Student: What is the target, and where does the binder sit on it?

Tutor: It is a helix-turn-helix domain protein from Symmachiella. The site is an exposed strand edge, flanked by a short helix and several acidic side chains. Predicted structures and interface scores decide every outcome here, and nothing is measured.

Student: The target sequence is: MKTYEFTLFIDGMTESTDEFANAMFEAGCDDGTCGSSCGRVFIAFDREADSFLEAVLSAISDVHRGGYQVWRIDEADQVTQSDIARRLSVSRQMVHQYVSGQRGPGDFPPPMSDTKSGQKLWSWGEVAEWLHVNNFLDEEIVEQSSIINVINSFLSIRREEGLKPQLVKTIRKAVLS

The starting design, a 78-residue minibinder, is: MSFLDSLLPFSRNPSNRQSPQIERDGDRIRLAAFGYFWVYENGEFHLEGKDPDPEPLDPKEEKRLERALRVARRLLER

The predicted pose of the binder on its target:
């Protein structure tokens, strides 16, 4: 068993309360720390489990059993070169060398697109996969990124179904059938 | 002292100890845990207050407080 660190954001709240924290403790989340930041409520876990998937799924289940809804797992897929450097614990210069083709085999993933401010963003999932294929990153990190992305996609769709059910029904019929 | 003070309930057992909670307010982080209230400023936690006569932390509560402190420090890295 390993200890996995991850944070879940909670839907429908702007401030952590004693009621929320007590409900999480009673639901089996004594390995979680409740809090809020800038109007976002979270619970940050240090969960022992046999896999990252088991850790995250059991935590989501515990939160739901406590009467609260998970908004998303705290990891953005859209990253800057500085974010990539931080996640890899390398210099920004080294990341720039990968991006420019000066380091590695030269086929580093292109940015997703420019932001309106001209800032370039990459998909962490694509970057992690490229690093793994080129033996710079363990498969476990790529798997964790994939798990987070899939879960966050389902949670996002679930929220939109609650807000605009007819729109989602129409889109699902065309896209996922 | 006051007769009304002598009528306080004898069953003042804290059955529900305050679970750790973090609140971020700009560059300041507040942590409330087990009757203690901390603020994180300038790289350090400072005791801001406490409930009257808080019970000593047991080992499980100490572990949960250490986790909360670690989480608070991670929030400042963002």
């Amino acid at each position: 068993m390993k200890t996995y660190e991850f944070t879940l954001f909670i839907d429908g709240m702007t401030e952590s309360t004693d009621e929320f924290a007590n409900a999480m403790f009673e639901a089996g989340c004594d390995d979680g720390t409740c809090g809020s930041s800038c109007g976002r409520v979270f619970i940050a876990f240090d969960r022992e489990a046999d896999s990252f998937l088991e850790a995250v799924l059991s935590a989501i289940s515990d939160v739901h059993r406590g009467g609260y809804q998970v908004w998303r797992i705290d990891e953005a897929d859209q990253v800057t070169q500085s974010d990539i450097a931080r996640r890899l614990s390398v210099s920004r210069q080294m990341v720039h060398q990968y991006v420019s083709g000066q380091r590695g085999p030269g086929d580093f993933p292109p940015p997703m697109s420019d932001t309106k401010s001209g800032q370039k963003l990459w998909s962490w999932g694509e970057v992690a996969e490229w690093l793994h294929v080129n033996n710079f990153l363990d498969e476990e990190i790529v798997e964790q990124s994939s798990i987070i992305n899939v879960i966050n996609s389902f949670l996002s769709i679930r929220r939109e179904e609650g807000l605009k059910p007819q729109l989602v029904k129409t889109i699902r019929k065309a896209v996922l059938s | 002292m006051s007769f009304l003070d002598s009528l306080l309930p004898f069953s003042r057992n804290p059955s529900n100890r305050q679970s750790p909670q973090i609140e971020r307010d700009g560059d300041r982080i507040r942590l409330a845990a087990f009757g203690y209230f901390w603020v994180y400023e300038n790289g350090e936690f400072h005791l801001e207050g406490k409930d009257p006569d808080p019970e000593p932390l047991d080992p499980k509560e100490e572990k949960r407080l250490e986790r909360a402190l670690r989480v608070a420090r991670r929030l400042l890295e963002r």

How do they meet?

Tutor: The binder's first strand pairs backbone to backbone with target C34 and S36. Its helix lies alongside, facing target F25, F42 and A44 and the acids E5, D30, D31 and D46. This is our working design, and each step is compared with the working design of the moment.

Student: We begin with L75E. That helix leucine rests against target F42.

Tutor: The score is essentially unchanged, so L75 stays. Glutamate still reaches F42, perhaps through its methylene groups. The binder shifts, losing its pairing with target S36 while its loop gains contacts with target A21 and N22, which may compensate.

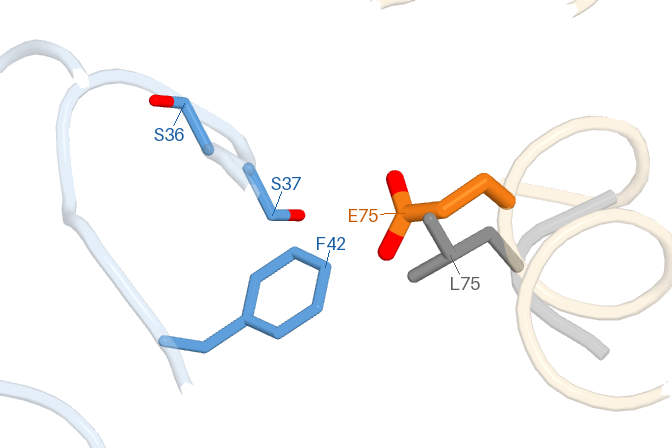
L75E beside target S36, S37 and F42, with the old side chain gray, the new one orange and target residues blue. Dashes in these pictures mark polar contacts in a single prediction; the text follows the consensus of the predictions, so the two can differ.

Student: What about R74Y? This helix arginine forms a salt bridge with target E5.

Tutor: Predicted affinity is lower, and the swap is dropped. Tyrosine loses the bridge and only grazes target D74. A neutral ring is probably a poor substitute for a positive charge among these acids.

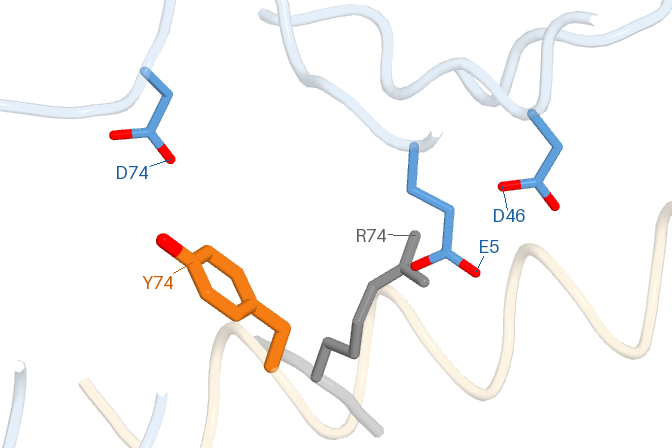
R74Y with target E5, D46 and D74.

Student: And R64H? Also on the helix, R64 lies against target F25 and D30 and hydrogen-bonds to the D30 backbone.

Tutor: That scores below the working design, so R64 stays. Histidine keeps the hydrogen bond but no longer lies against either residue, which suggests that arginine's long side chain matters as a contact surface.

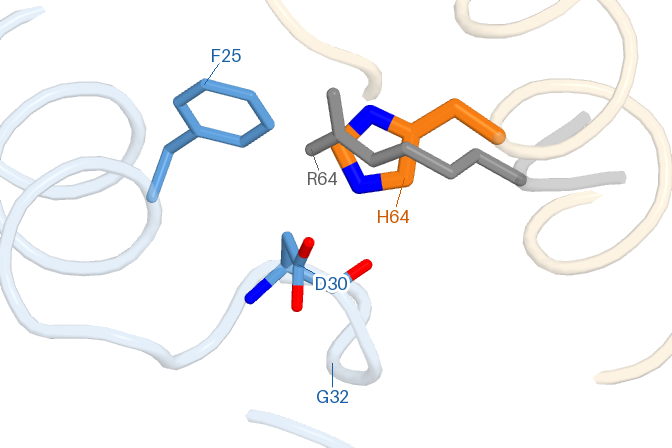
R64H with target F25, D30 and G32.

Student: Take Q21F, R64F and R67Y together. On the strand, Q21 hydrogen-bonds to target S16, D18 and the T17 backbone, and touches A21. On the helix, R64 meets target F25 and D30, and R67 meets D31 and D46.

Tutor: The predicted loss is large, and all are discarded. No reliable binding arrangement emerges, so there are no new contacts to read. Aromatic rings may suit these polar, acidic surroundings badly, but no single swap can be blamed.

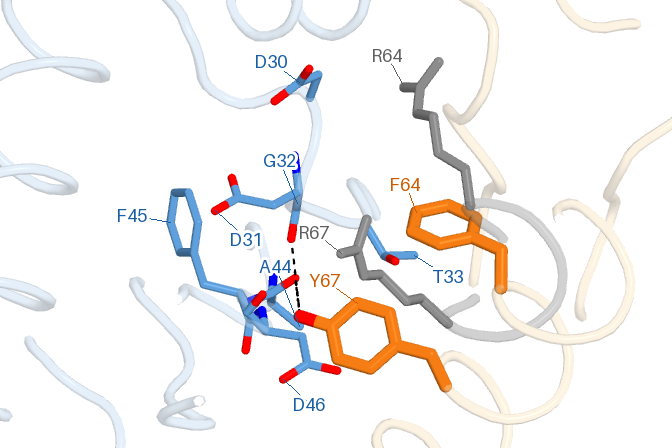
R67Y and R64F with target D30, D31, T33 and D46 among their neighbors.

Student: How does I22T fare? This strand residue touches target T33 and F42 and pairs with the C34 and S36 backbone.

Tutor: It scores about level, and I22 is retained. Threonine keeps only the C34 pairing. The binder shifts, with its R24 leaving the target strand and its K60 losing a salt bridge to target D30. New contacts from binder Q18 to target A21 and N22 may offset that.

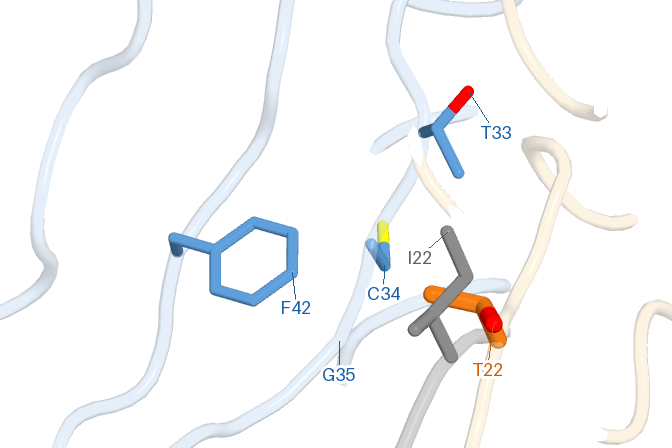
I22T with target T33, C34, G35 and F42.

Student: Consider S19N, P20S, R67Y and A68V. In the loop, S19 brushes target A21, N22 and F25, and P20 brushes T33 and C34. On the helix, R67 meets target D31 and D46, while A68 just reaches T33.

Tutor: The set underperforms in silico and is left behind. Binder N19 hydrogen-bonds to target S16, T17 and D18, binder S20 to target C34, and binder V68 leans on target T33. But the complex shifts, binder Q21 loses its bonds to S16 and D18, and Y67 holds nothing steadily. The new loop contacts seem to displace existing ones rather than add to them.

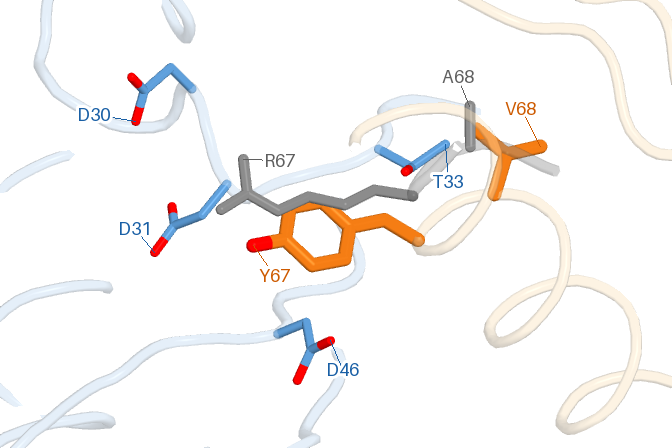
R67Y and A68V with target D30, D31, T33 and D46.

Student: What of L8P, S19H and W38F? Loop residue L8 and strand residue W38 have no lasting target contact, and S19 skims target A21, N22 and F25.

Tutor: This is a predicted gain, and all three enter the working design. H19 settles against those target helix residues and hydrogen-bonds to N22, plausibly because its ring offers both a flat face and polar nitrogens. Binder R24 adds a backbone bond to target C38, while R64 stops resting on D30. P8 and F38 make no steady contact, so H19 is the likeliest contributor, though it is not isolated.

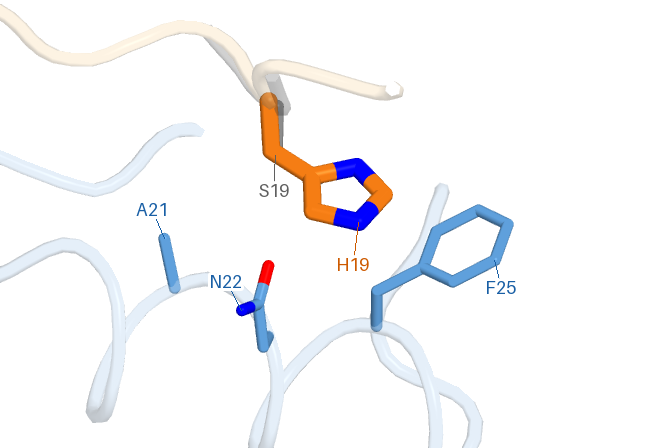
S19H with target A21, N22 and F25.

Student: Now R64K, A68Q, V71A and L75I, all on the helix. R64 touches target F25, A68 grazes T33, V71 sits on T33 and A44, and L75 on F42.

Tutor: Predicted affinity is much lower, with no trustworthy complex, so none is kept. Shrinking V71 while enlarging A68 could spoil the helix's fit against the target sheet, but that is conjecture.

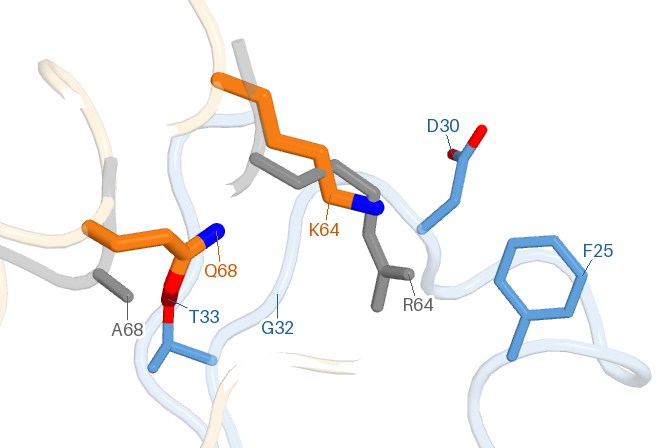
R64K and A68Q with target F25, D30, G32 and T33.

Student: What happens with H19W, R67Y and A68R? H19 lies on target A21, N22 and F25, and A68 is near T33. R67 now touches target D31, bonds to the D30 backbone and forms a salt bridge with D46.

Tutor: They score far below the working design and are set aside. The binder has no dependable placement. Losing the salt bridge or crowding the interface with larger side chains could each contribute.

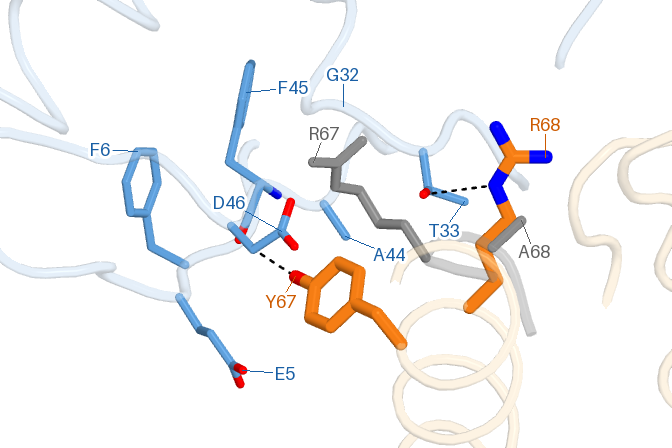
R67Y and A68R with target E5, T33, A44 and D46 among their neighbors.

Student: Then Q21E, E23K and L75R? Q21 hydrogen-bonds to target S16, T17 and D18, its strand neighbor E23 skims target S36, and L75 touches F42.

Tutor: The combination is computed to be strongly unfavorable, and we leave it. K23 gains a salt bridge to target E15, and R75 gains one to target D74 while still touching F42. However, E21 loses the glutamine's hydrogen bonds and sits near the like charge of E15. Glutamate lacks the amide's donor group, so that cost may outweigh the new bridges. Binder R24 also loses its bond to target C38.

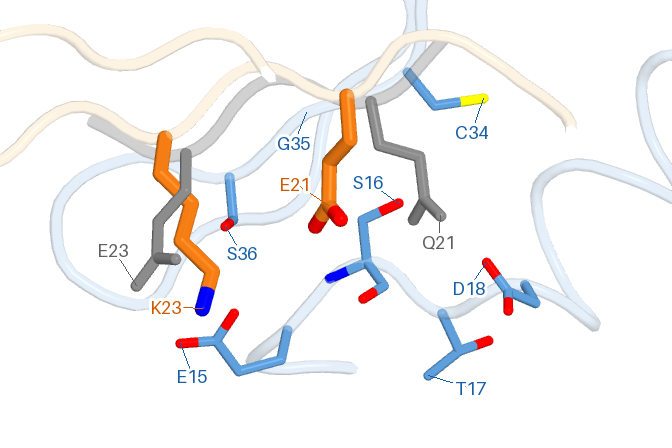
Q21E and E23K with target E15, S16, T17 and D18 among their neighbors.

Student: And G26A? This loop glycine only brushes target C38.

Tutor: There is no clear predicted change, so glycine stays. Alanine brushes C38 just as lightly, and its methyl group apparently finds little to do.

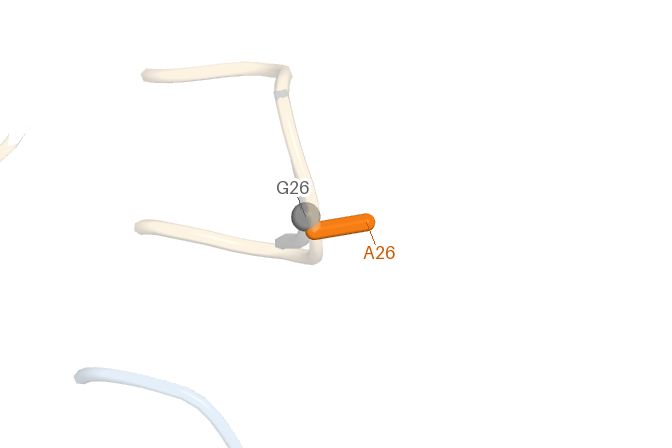
G26A, with no target residue near enough to be drawn.

Student: How about Q21E, R64I and R78K? Q21 bonds to target S16, T17 and D18, R64 lies on F25, and the terminal R78 forms a salt bridge with target D74.

Tutor: They underperform heavily in silico, so the working design stands. K78 preserves the bridge and adds a bond to the D74 backbone. But E21 loses its hydrogen bonds and faces negative target D18, I64 makes no stable contact, and binder H19 stops resting on target N22. The changes at 21 and 64 are the likelier causes, echoing earlier steps.

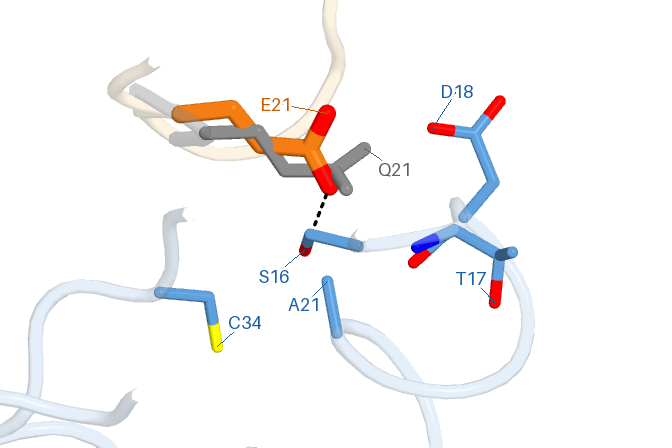
Q21E with target S16, T17, D18, A21 and C34.

Student: What does K60V do? This helix lysine started out bridging to target D30, but has no steady contact in the working design.

Tutor: Predicted affinity is about the same, and K60 remains. Valine makes no steady contact either, so the position seems peripheral. Binder R24 loses its bond to target C38 without evident cost.

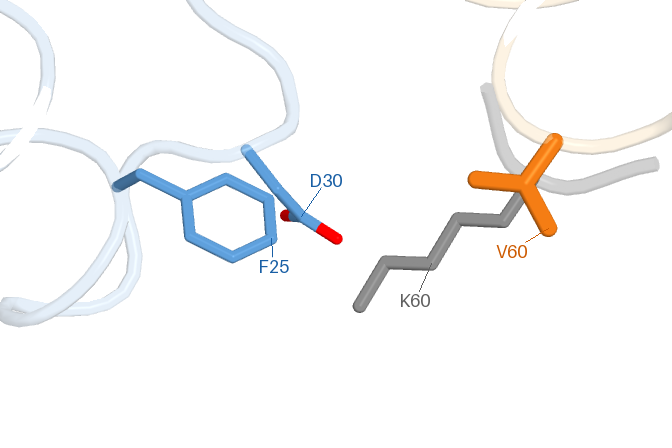
K60V with target F25 and D30.

Student: Take D5S, in the loop near the binder's N-terminus. The aspartate has no lasting target contact.

Tutor: It scores above the working design and is carried forward. Serine makes no lasting contact either, and binder R24 loses its bond to target C38, so the contacts do not explain the result. Removing a negative charge might help against an acidic site.

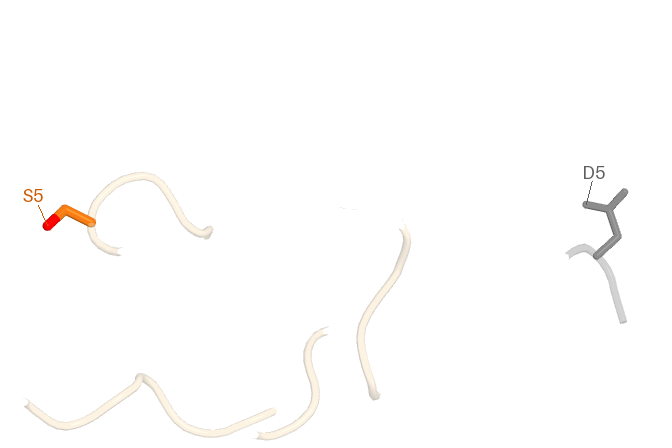
D5S, with the old binder laid onto the new pose and no target residue near enough to be drawn.

Student: What about P20I, R24T, R67H and L75V? P20 skims target C34, and R24 pairs with S36 and touches S37. R67 engages target D30, D31 and D46, and L75 meets F42.

Tutor: A large predicted loss follows, and none is adopted. No convincing complex forms. Strand and helix change together, so the cause is unresolved, although this is another losing set that replaces R67.

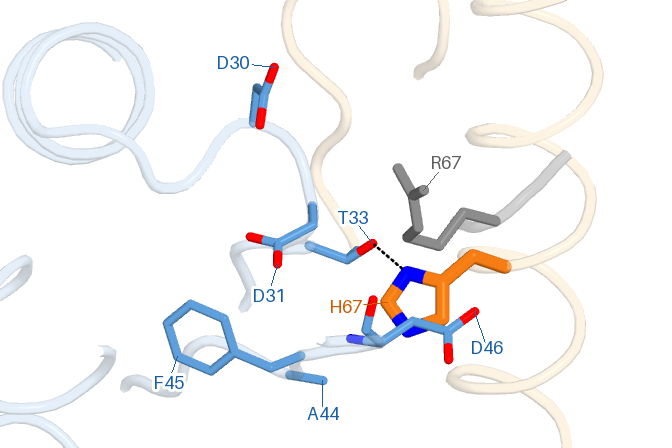
R67H with target D30, D31 and D46 among its neighbors.

Student: And P9H, N13S, E23Y and K50A? Loop residues P9 and N13 and strand residue K50 have no steady target contact, while E23 grazes target S36.

Tutor: The set outperforms the working design in silico, and all four are kept. Y23 lies against target E15 and S16 and hydrogen-bonds to the S16 backbone. It plausibly helps by replacing an acid near E15 with a broad, neutral surface. The other three still make no steady contact, but their share cannot be separated out.

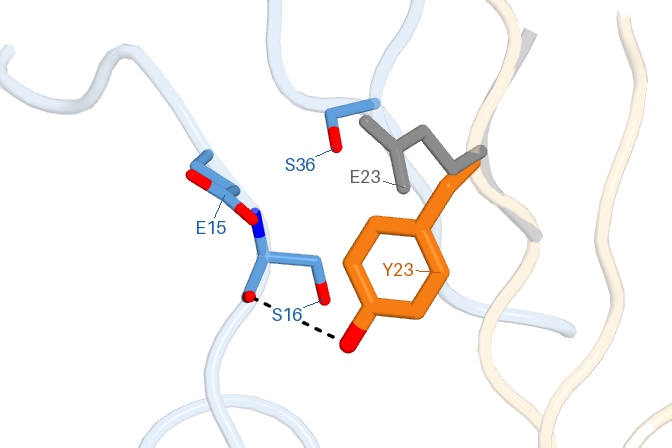
E23Y with target E15, S16 and S36.

Student: Which design comes out best overall?

Tutor: This one, carrying D5S, L8P, P9H, N13S, S19H, E23Y, W38F and K50A. It scores far above the start, and its predicted interface is confident.

Its sequence is: MSFLSSLPHFSRSPSNRQHPQIYRDGDRIRLAAFGYFFVYENGEFHLEGADPDPEPLDPKEEKRLERALRVARRLLER

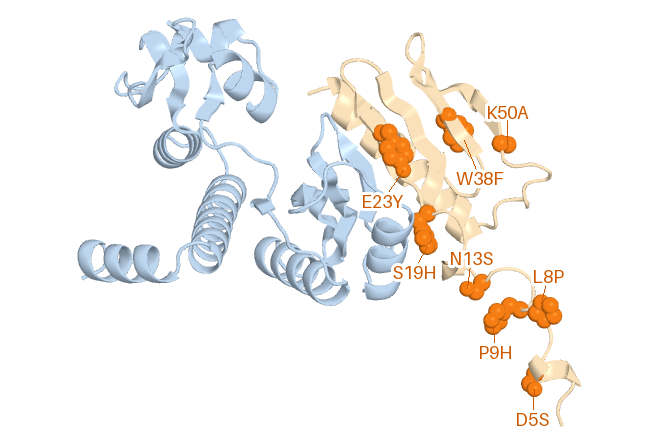
The whole final complex, with the target pale blue, the binder pale orange and side chains that differ from the start as orange spheres.

Student: So what does this target want from a binder?

Tutor: The predictions favor a strand that pairs with target C34 and S36 through binder positions 22 and 24. Around it, they favor a neutral hydrogen-bonding amide at 21, histidine at 19 against the target helix, and tyrosine at 23 against target E15 and S16, though those preferences come from combined swaps.

On the helix, they favor long, positive side chains: R64 over target F25, R67 at D46, and R74 at E5 and D46. Single swaps support R64 and R74. At 78, arginine or lysine can bridge to target D74. Binder V71, I22 and L75 supply nonpolar contact with target T33, A44 and F42, although 22 and 75 each tolerate a polar replacement with a shifted pose.

Avoid an acid at 21, rings in place of the helix arginines, and new contacts that come at the expense of Q21's hydrogen bonds.